Client: The target is a Crinkler (CRN) family protein from Phytophthora, possibly a single domain of it.

Target sequence: MWWNIAVDSGYALSKMGRIVGTEQLLKVYKCAQSIGAGFLGTAYELLLHNVVHGASAKGESVVLKTQQGSEFDRIEIRVPHVNSSGEDEETCYACLATLNKDTYWYPAYPFFPFIDAVTMCKVFSSTSGHSKTVVAYIQVTTQKEKKFKPDRLKRLNEEIYKNPQLKDLKRAFVVVGPDSNVCKTFHLRDAPDQGAFLTVVSCFDPDLL

Starting minibinder: MDEKEEIAKMLTEVYNLQFIGFLLRIIELAEKLKNKDKEEKEKIKKEAQKLYDEFKKKQKKIKKIIKKFLKN

Co-folded model of the target and the binder:
């Protein structure tokens, strides 16, 4: 049965993951960008996850520059661990209930809706001069528009409320795009009213790698 | 573990393997883009689009199977 063969290939997937690193994903992204291919968004998402993984191994931060939606200047992701887990929608939600505060998580399940990663991070405010630790629900996109989904947010919050390490932290919804100019005009449809839920549009530009 | 959950995990793994295979093929094409004229670049673009379309077709099939299995 080919199901058994697919399960046994978990070892092969781990080995292939060592071949496809940040440098290779940057090449895939640049290729997609150069030829106008439809896989650009997927390539950007995986590139971001791998950049975070590389930075975490070096004890370094990944910086997202705020373009809209907040008094905060920037967001810093600095966590020592990166984990990809959850093989279906329900197990992905279960991962959030037990997620460690020191881990950047993204779903192994490719069809997980609404968000692409969850991490503790720091937001920095130019108005107050202070920083604040939040749980970021990250949506990665190369598009100019995305729909905010209140029902999905509610489910994410329910799972984080079960998490003893994260439940007392403020939450943020963070959009990450590759181009500062596009991010400045990015449209989040059905976004929460100002002040109801922290929402940030930010930029991480692969050209600056 | 429910048999349905086990099959969904296997199908997710198959999807991830197909995606890695697609990425490796695209990396090979990306290396060929260096120092190519406009006609050769267009040929490579068409090949990459064909690979992506094939990958999308496989993804759609797997997504349908997963949805049917978890629904029932």

Consultant: All structures and binding outcomes here are computed predictions, not measurements.

Client: The first step is F22→M in the binder. What happens?

Consultant: The modelled interface deteriorates. F22, on binder helix 1, rests against target F39, while the methionine variant has no reliable pose. A flexible chain may be a poor substitute for one aromatic ring meeting another. The starting design remains the parent, meaning the best so far.

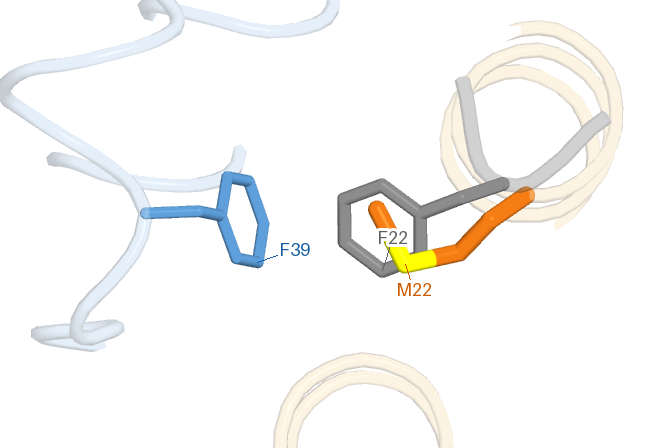
F22→M overlaid on the parent's pose near target F39, with the old side chain gray, the new one orange and target residues blue. The close-ups each come from a single predicted structure, whose polar contacts are dashed; the text counts only contacts that most of the models share.

Client: What about F19→L, on the same helix?

Consultant: Predicted affinity rises sharply, and this becomes the parent. F19 lies against target T42 and L46, whereas leucine keeps only L46. Elsewhere, binder L23 gains target L46 and binder T12 gains target A108, though binder I66 loses target F111. The smaller hydrophobic side chain probably lets helix 1 settle more snugly.

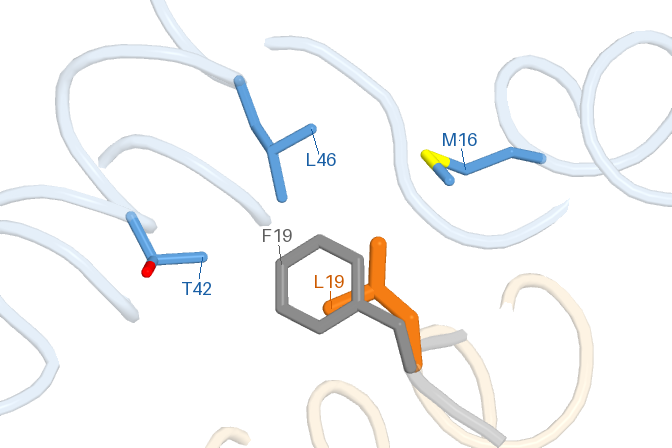
F19→L with target M16, T42 and L46.

Client: And E13→Q + L23→T + I62→T?

Consultant: That is predicted to bind far worse, so the parent stays. Binder L23 sits among target M16, V20, V28 and L46, but the short, polar threonine reaches only M16. Q13 trades the hydrogen bonds to the backbone of target Y11 and A12 for ones to V7 and S9, and T62 gives up a faint touch on target F111. The pose also shifts. Underfilling the hydrophobic site at 23 is a plausible cause, though it is not isolated.

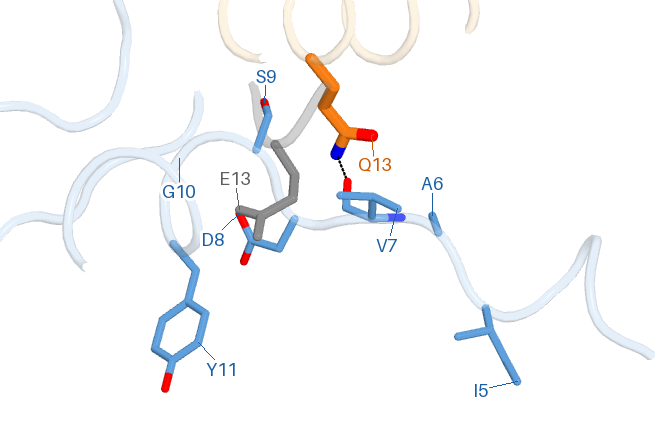
E13→Q beside the target stretch from I5 to Y11.

Client: How does K9→Y + I26→V + K63→S fare?

Consultant: It is computed to be strongly unfavorable and is dropped. In the parent, K9 meets target S9 and E87, I26 meets target V28 and F39, and K63 lies against target F111. The variant cannot be placed with confidence. Shortening 26 and 63 could remove useful packing, but any of the three mutations might be responsible.

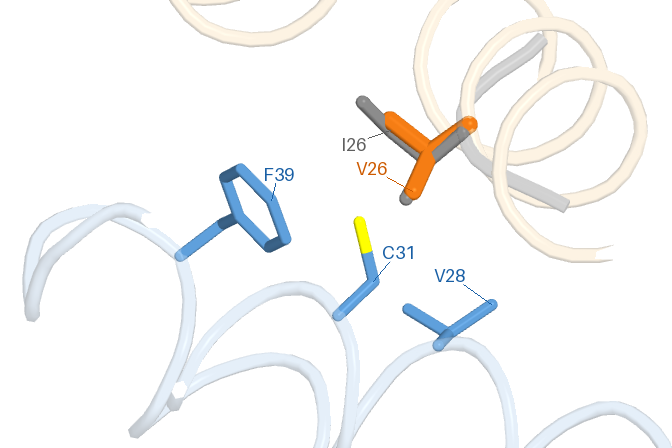
I26→V with target V28, C31 and F39.

Client: What does L33→Y do?

Consultant: Predicted affinity falls, so leucine stays. Binder L33 nestles against target C31 and I35. Tyrosine replaces those contacts with a hydrogen bond to target S34, and binder L24 loses target V20. The polar bond apparently fails to repay the lost hydrophobic packing.

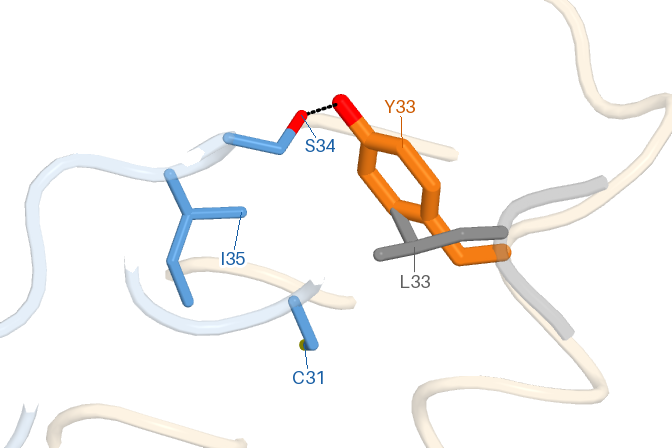
L33→Y with target C31, S34 and I35.

Client: And I20→N?

Consultant: The modelled interface deteriorates, and the parent is kept. Binder I20 contacts target A12 and M16, while asparagine only grazes M16, G17 and V20. Binder L17 picks up target L13, but binder L70 loses target D88. An amide seems ill suited to this largely nonpolar surface.

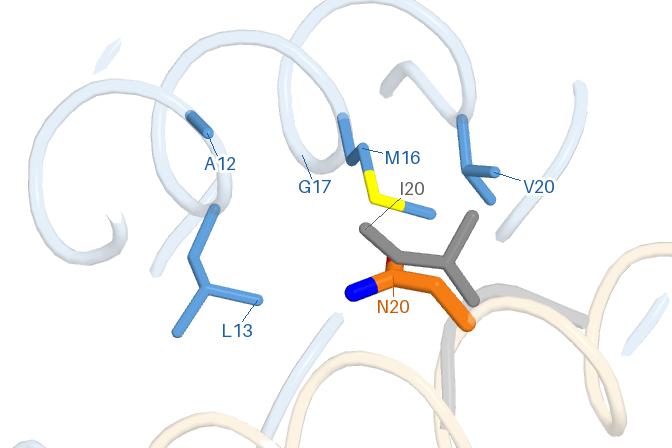
I20→N with target A12, M16, G17 and V20.

Client: What comes of E13→V + I26→Y + Q49→V?

Consultant: Predicted affinity drops steeply, with no dependable pose, so none is kept. Valine cannot make E13's side-chain hydrogen bonds to the target backbone, and tyrosine may crowd the space I26 fills beside target V28 and F39. Q49, on helix 2, only brushes target A37 and G38 in the parent. The three effects cannot be separated.

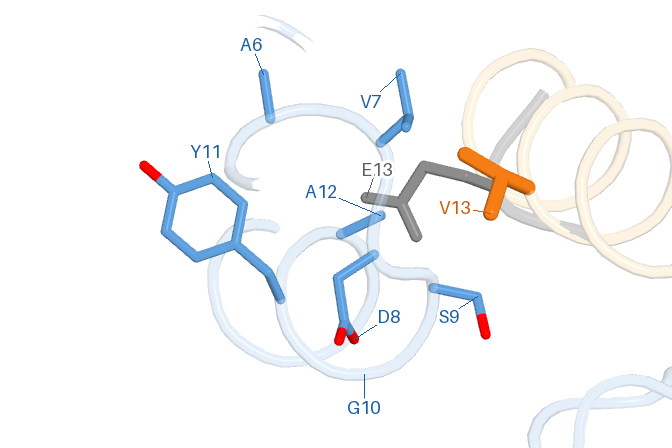
E13→V beside the target stretch from A6 to A12.

Client: What about L23→M alone?

Consultant: It is predicted to bind much worse, and leucine is retained. Methionine keeps target V20 and L46 and reaches L25, but loses M16 and V28. Binder I26 gains target C31, while binder T12 loses target A108. Both side chains are hydrophobic, so leucine's branched shape probably matters here.

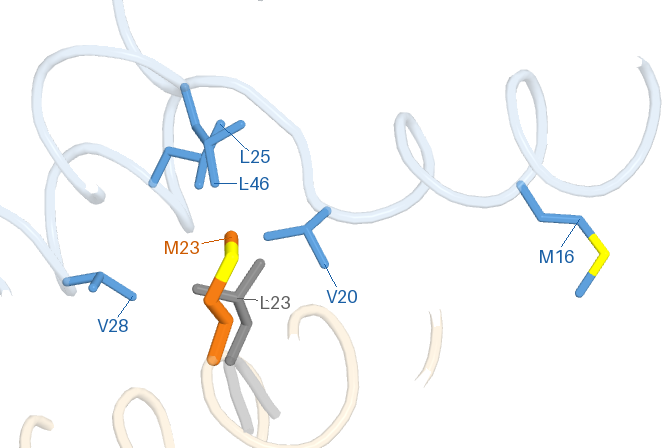
L23→M with target M16, V20, L25, V28 and L46.

Client: Next is I27→A + L33→W + Y52→G.

Consultant: This is computed to be unfavorable, leaving the parent in place. Binder A27 scarcely reaches target Q24 and V28, which isoleucine covers, and W33 has no lasting contact. Glycine at 52 removes the tyrosine's hydrogen bond to the backbone of target G38 and most of its contact with F39. Binder A30 and E31 gain packing on target K27, but that apparently cannot offset losses at all three mutated sites.

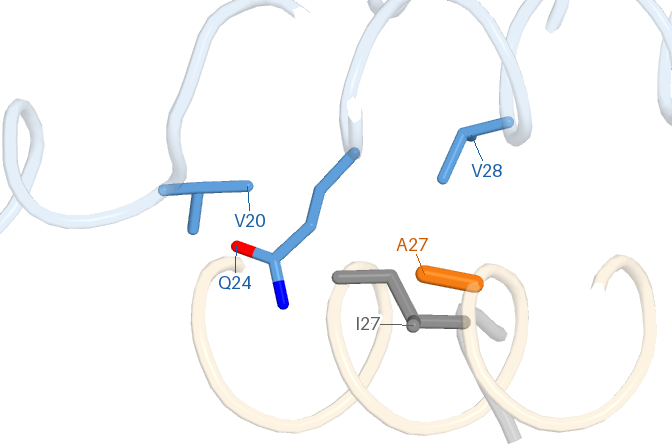
I27→A with target V20, Q24 and V28.

Client: And A30→L + K45→M + Q49→N?

Consultant: The modelled interface deteriorates badly, with no trustworthy pose, and the set is discarded. Binder A30 sits against target C31, where leucine may lack room. K45, on helix 2, leans on target I35, and methionine would remove its charge. Q49 has only marginal contact to lose. Crowding at 30 is a possibility, but the blame cannot be assigned.

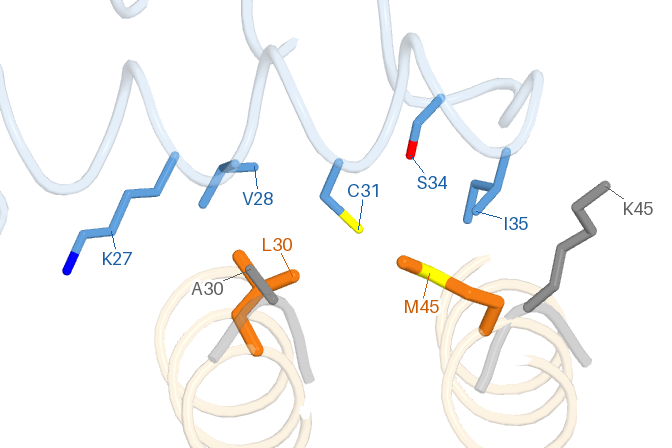
A30→L + K45→M with target K27, V28, C31, S34 and I35.

Client: How does L23→Y turn out?

Consultant: Predicted affinity falls heavily, and no pose is convincing, so the parent stands. A large ring with a hydroxyl probably cannot fit among target M16, V20, V28 and L46. Together with the methionine result, this suggests a site that is selective for shape.

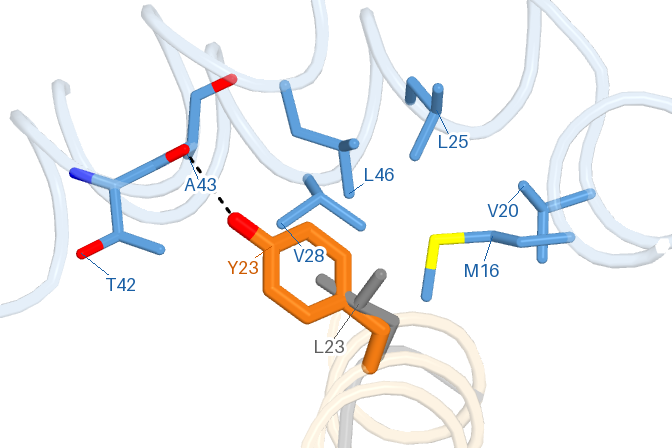
L23→Y with target M16, V20, V28, L46 and their neighbors.

Client: What about D2→T + E13→K + L70→V?

Consultant: Predicted binding is essentially unchanged, and the parent is not replaced. Binder position 2, in a loop, has no stable contact either way. K13 loses the glutamate's contacts with target S9, Y11 and A12, and V70 loses target D88. Meanwhile binder E31 gains packing on target K27, and binder I66 regains target F111. The lost contacts seem dispensable or compensated, which makes position 13 a weaker suspect in the earlier combinations.

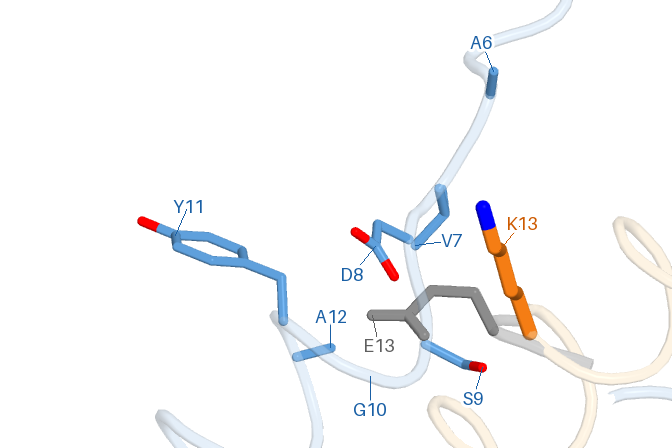
E13→K beside the target stretch from A6 to A12.

Client: And N16→H?

Consultant: The modelled interface improves, making this the new parent. Binder N16 rests on target L13, whereas histidine donates a hydrogen bond to the backbone of target A108. Its ring may be better placed to tie this part of helix 1 to that target loop.

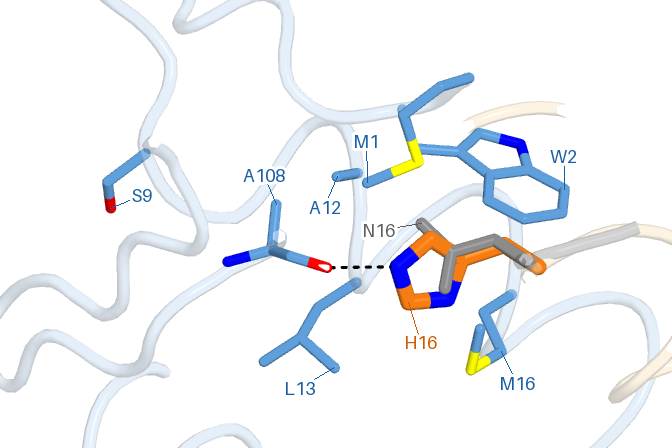
N16→H with target L13, M16, A108 and nearby residues.

Client: What happens with L17→W + L19→E + Y52→A?

Consultant: The combination is computed to be highly unfavorable, has no credible pose and is set aside. Binder L17 has no consistent contact in the parent. Glutamate at 19 would put a charge against hydrophobic target L46, and alanine at 52 would remove the ring and hydroxyl that engage target G38 and F39. Either could be costly, and the bulky tryptophan may contribute too.

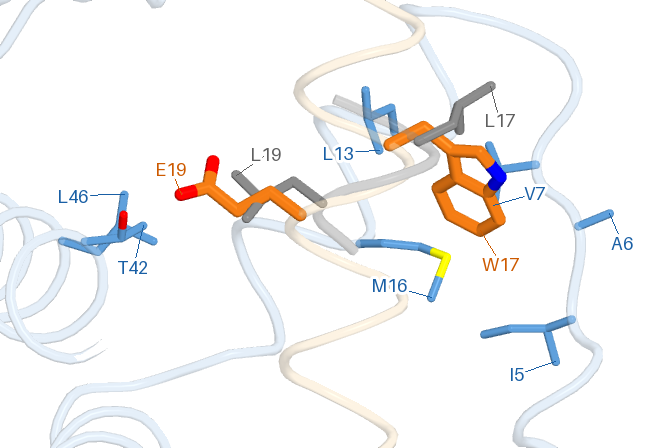
L17→W + L19→E with target L13, M16, T42, L46 and nearby residues.

Client: And Y15→W?

Consultant: It is predicted to bind worse, so tyrosine stays. Both rings lie against target P110, and binder H16 even adds packing on target A108. The contacts do not explain this decline.

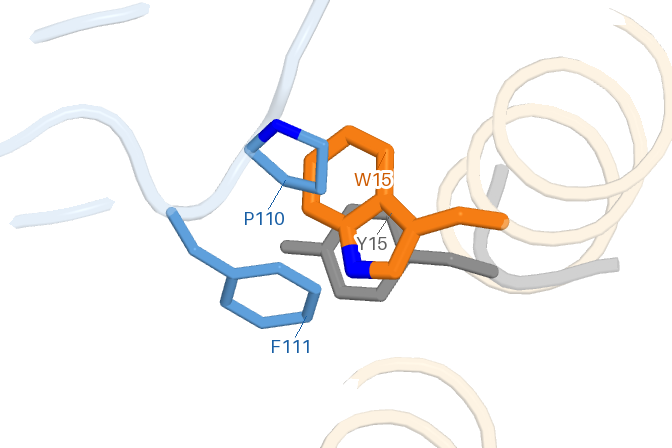
Y15→W with target P110 and F111.

Client: What does Q49→N do by itself?

Consultant: Predicted affinity holds about level, and the parent is unchanged. Binder Q49 skims target G38, and asparagine skims A37 and G38. Either amide appears acceptable at this edge, so this mutation is unlikely to explain, on its own, the decline with A30→L + K45→M.

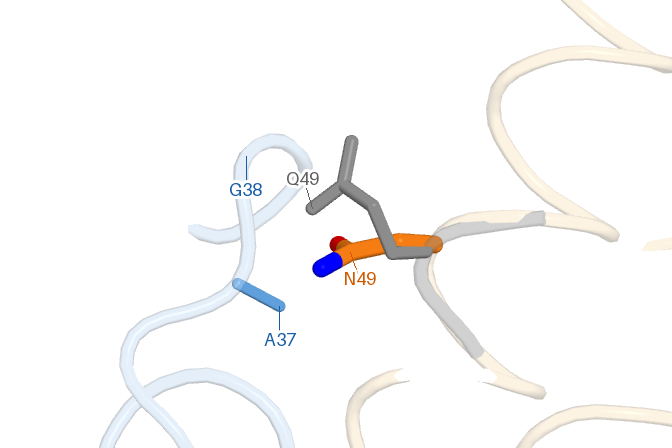
Q49→N with target A37 and G38.

Client: How about E5→Q + Q49→N + Q59→E?

Consultant: Predicted affinity rises, and all three carry forward into a new parent. Binder Q5 just reaches target T91, where glutamate has no persistent contact. N49 grazes target A37, and position 59 lies against target F111 both before and after. Since Q49→N alone is neutral, the gain probably involves 5, 59 or the combination, but these small contact changes do not account for it.

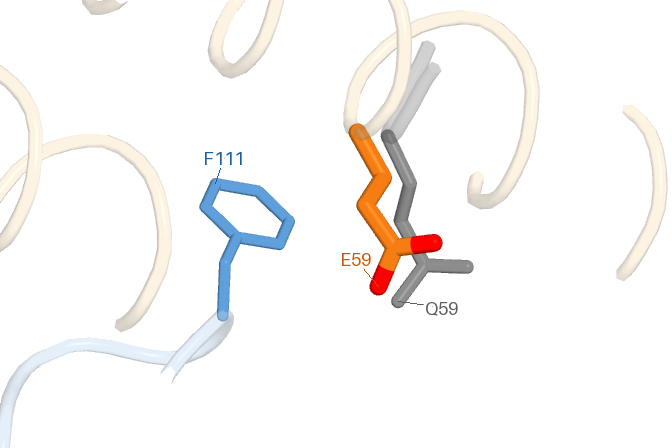
Q59→E with target F111.

Client: And F22→M + L33→W + I66→V?

Consultant: The modelled interface deteriorates, so the parent is retained. Binder M22 loses target F39, and W33 keeps target I35 but loses C31. V66 preserves the contacts with target Y109 and F111. Elsewhere, binder Y15 gains target F111 and binder L23 loses target V20. The outcome agrees with the earlier result for F22→M alone, although the other mutations may share the cost.

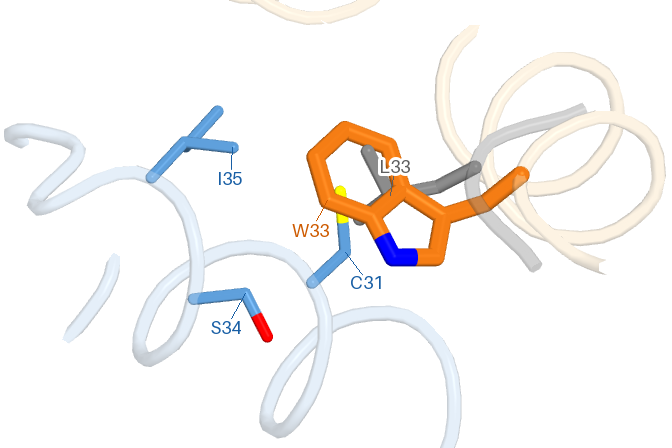
L33→W with target C31, S34 and I35.

Client: Which design is best overall?

Consultant: The one carrying E5→Q + N16→H + F19→L + Q49→N + Q59→E. It is predicted to bind far better than the start, and its interface is modelled with confidence.

Final sequence: MDEKQEIAKMLTEVYHLQLIGFLLRIIELAEKLKNKDKEEKEKIKKEANKLYDEFKKKEKKIKKIIKKFLKN

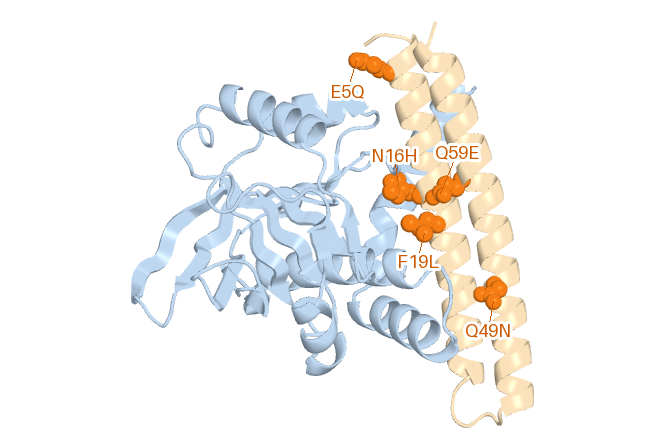
The final complex, with the target pale blue, the binder pale orange and side chains that differ from the start as orange spheres.

Client: So what does this target want from a binder?

Consultant: The predictions favor a closely fitted hydrophobic face on helix 1. That means leucine at binder 19 against target L46, leucine at 23 against target V20 and V28, isoleucine at 20 against target M16, phenylalanine at 22 against target F39, and leucine at 33 against target C31 and I35. Binder I26, I27 and A30 extend this face over target V28 and C31, though they are only varied in combinations.

Around that face, the predictions favor histidine at 16, bonding to the backbone of target A108, and tyrosine at 15 against target P110. The best model also has binder T12 bonding to the backbone of target E87, and binder E31 in a salt bridge with target K27. On helix 2, K45 and Y52 bond to the backbone of target I35 and G38, while E59, I62, K63 and I66 gather around target F111. These roles are not tested singly. Binder positions 2, 13, 49 and 70 look more tolerant.

The predictions argue against polar side chains in the hydrophobic face, methionine at 22 or 23, and larger rings at 15, 19, 23 or 33. Matching the target's shape appears to count for more than adding bulk.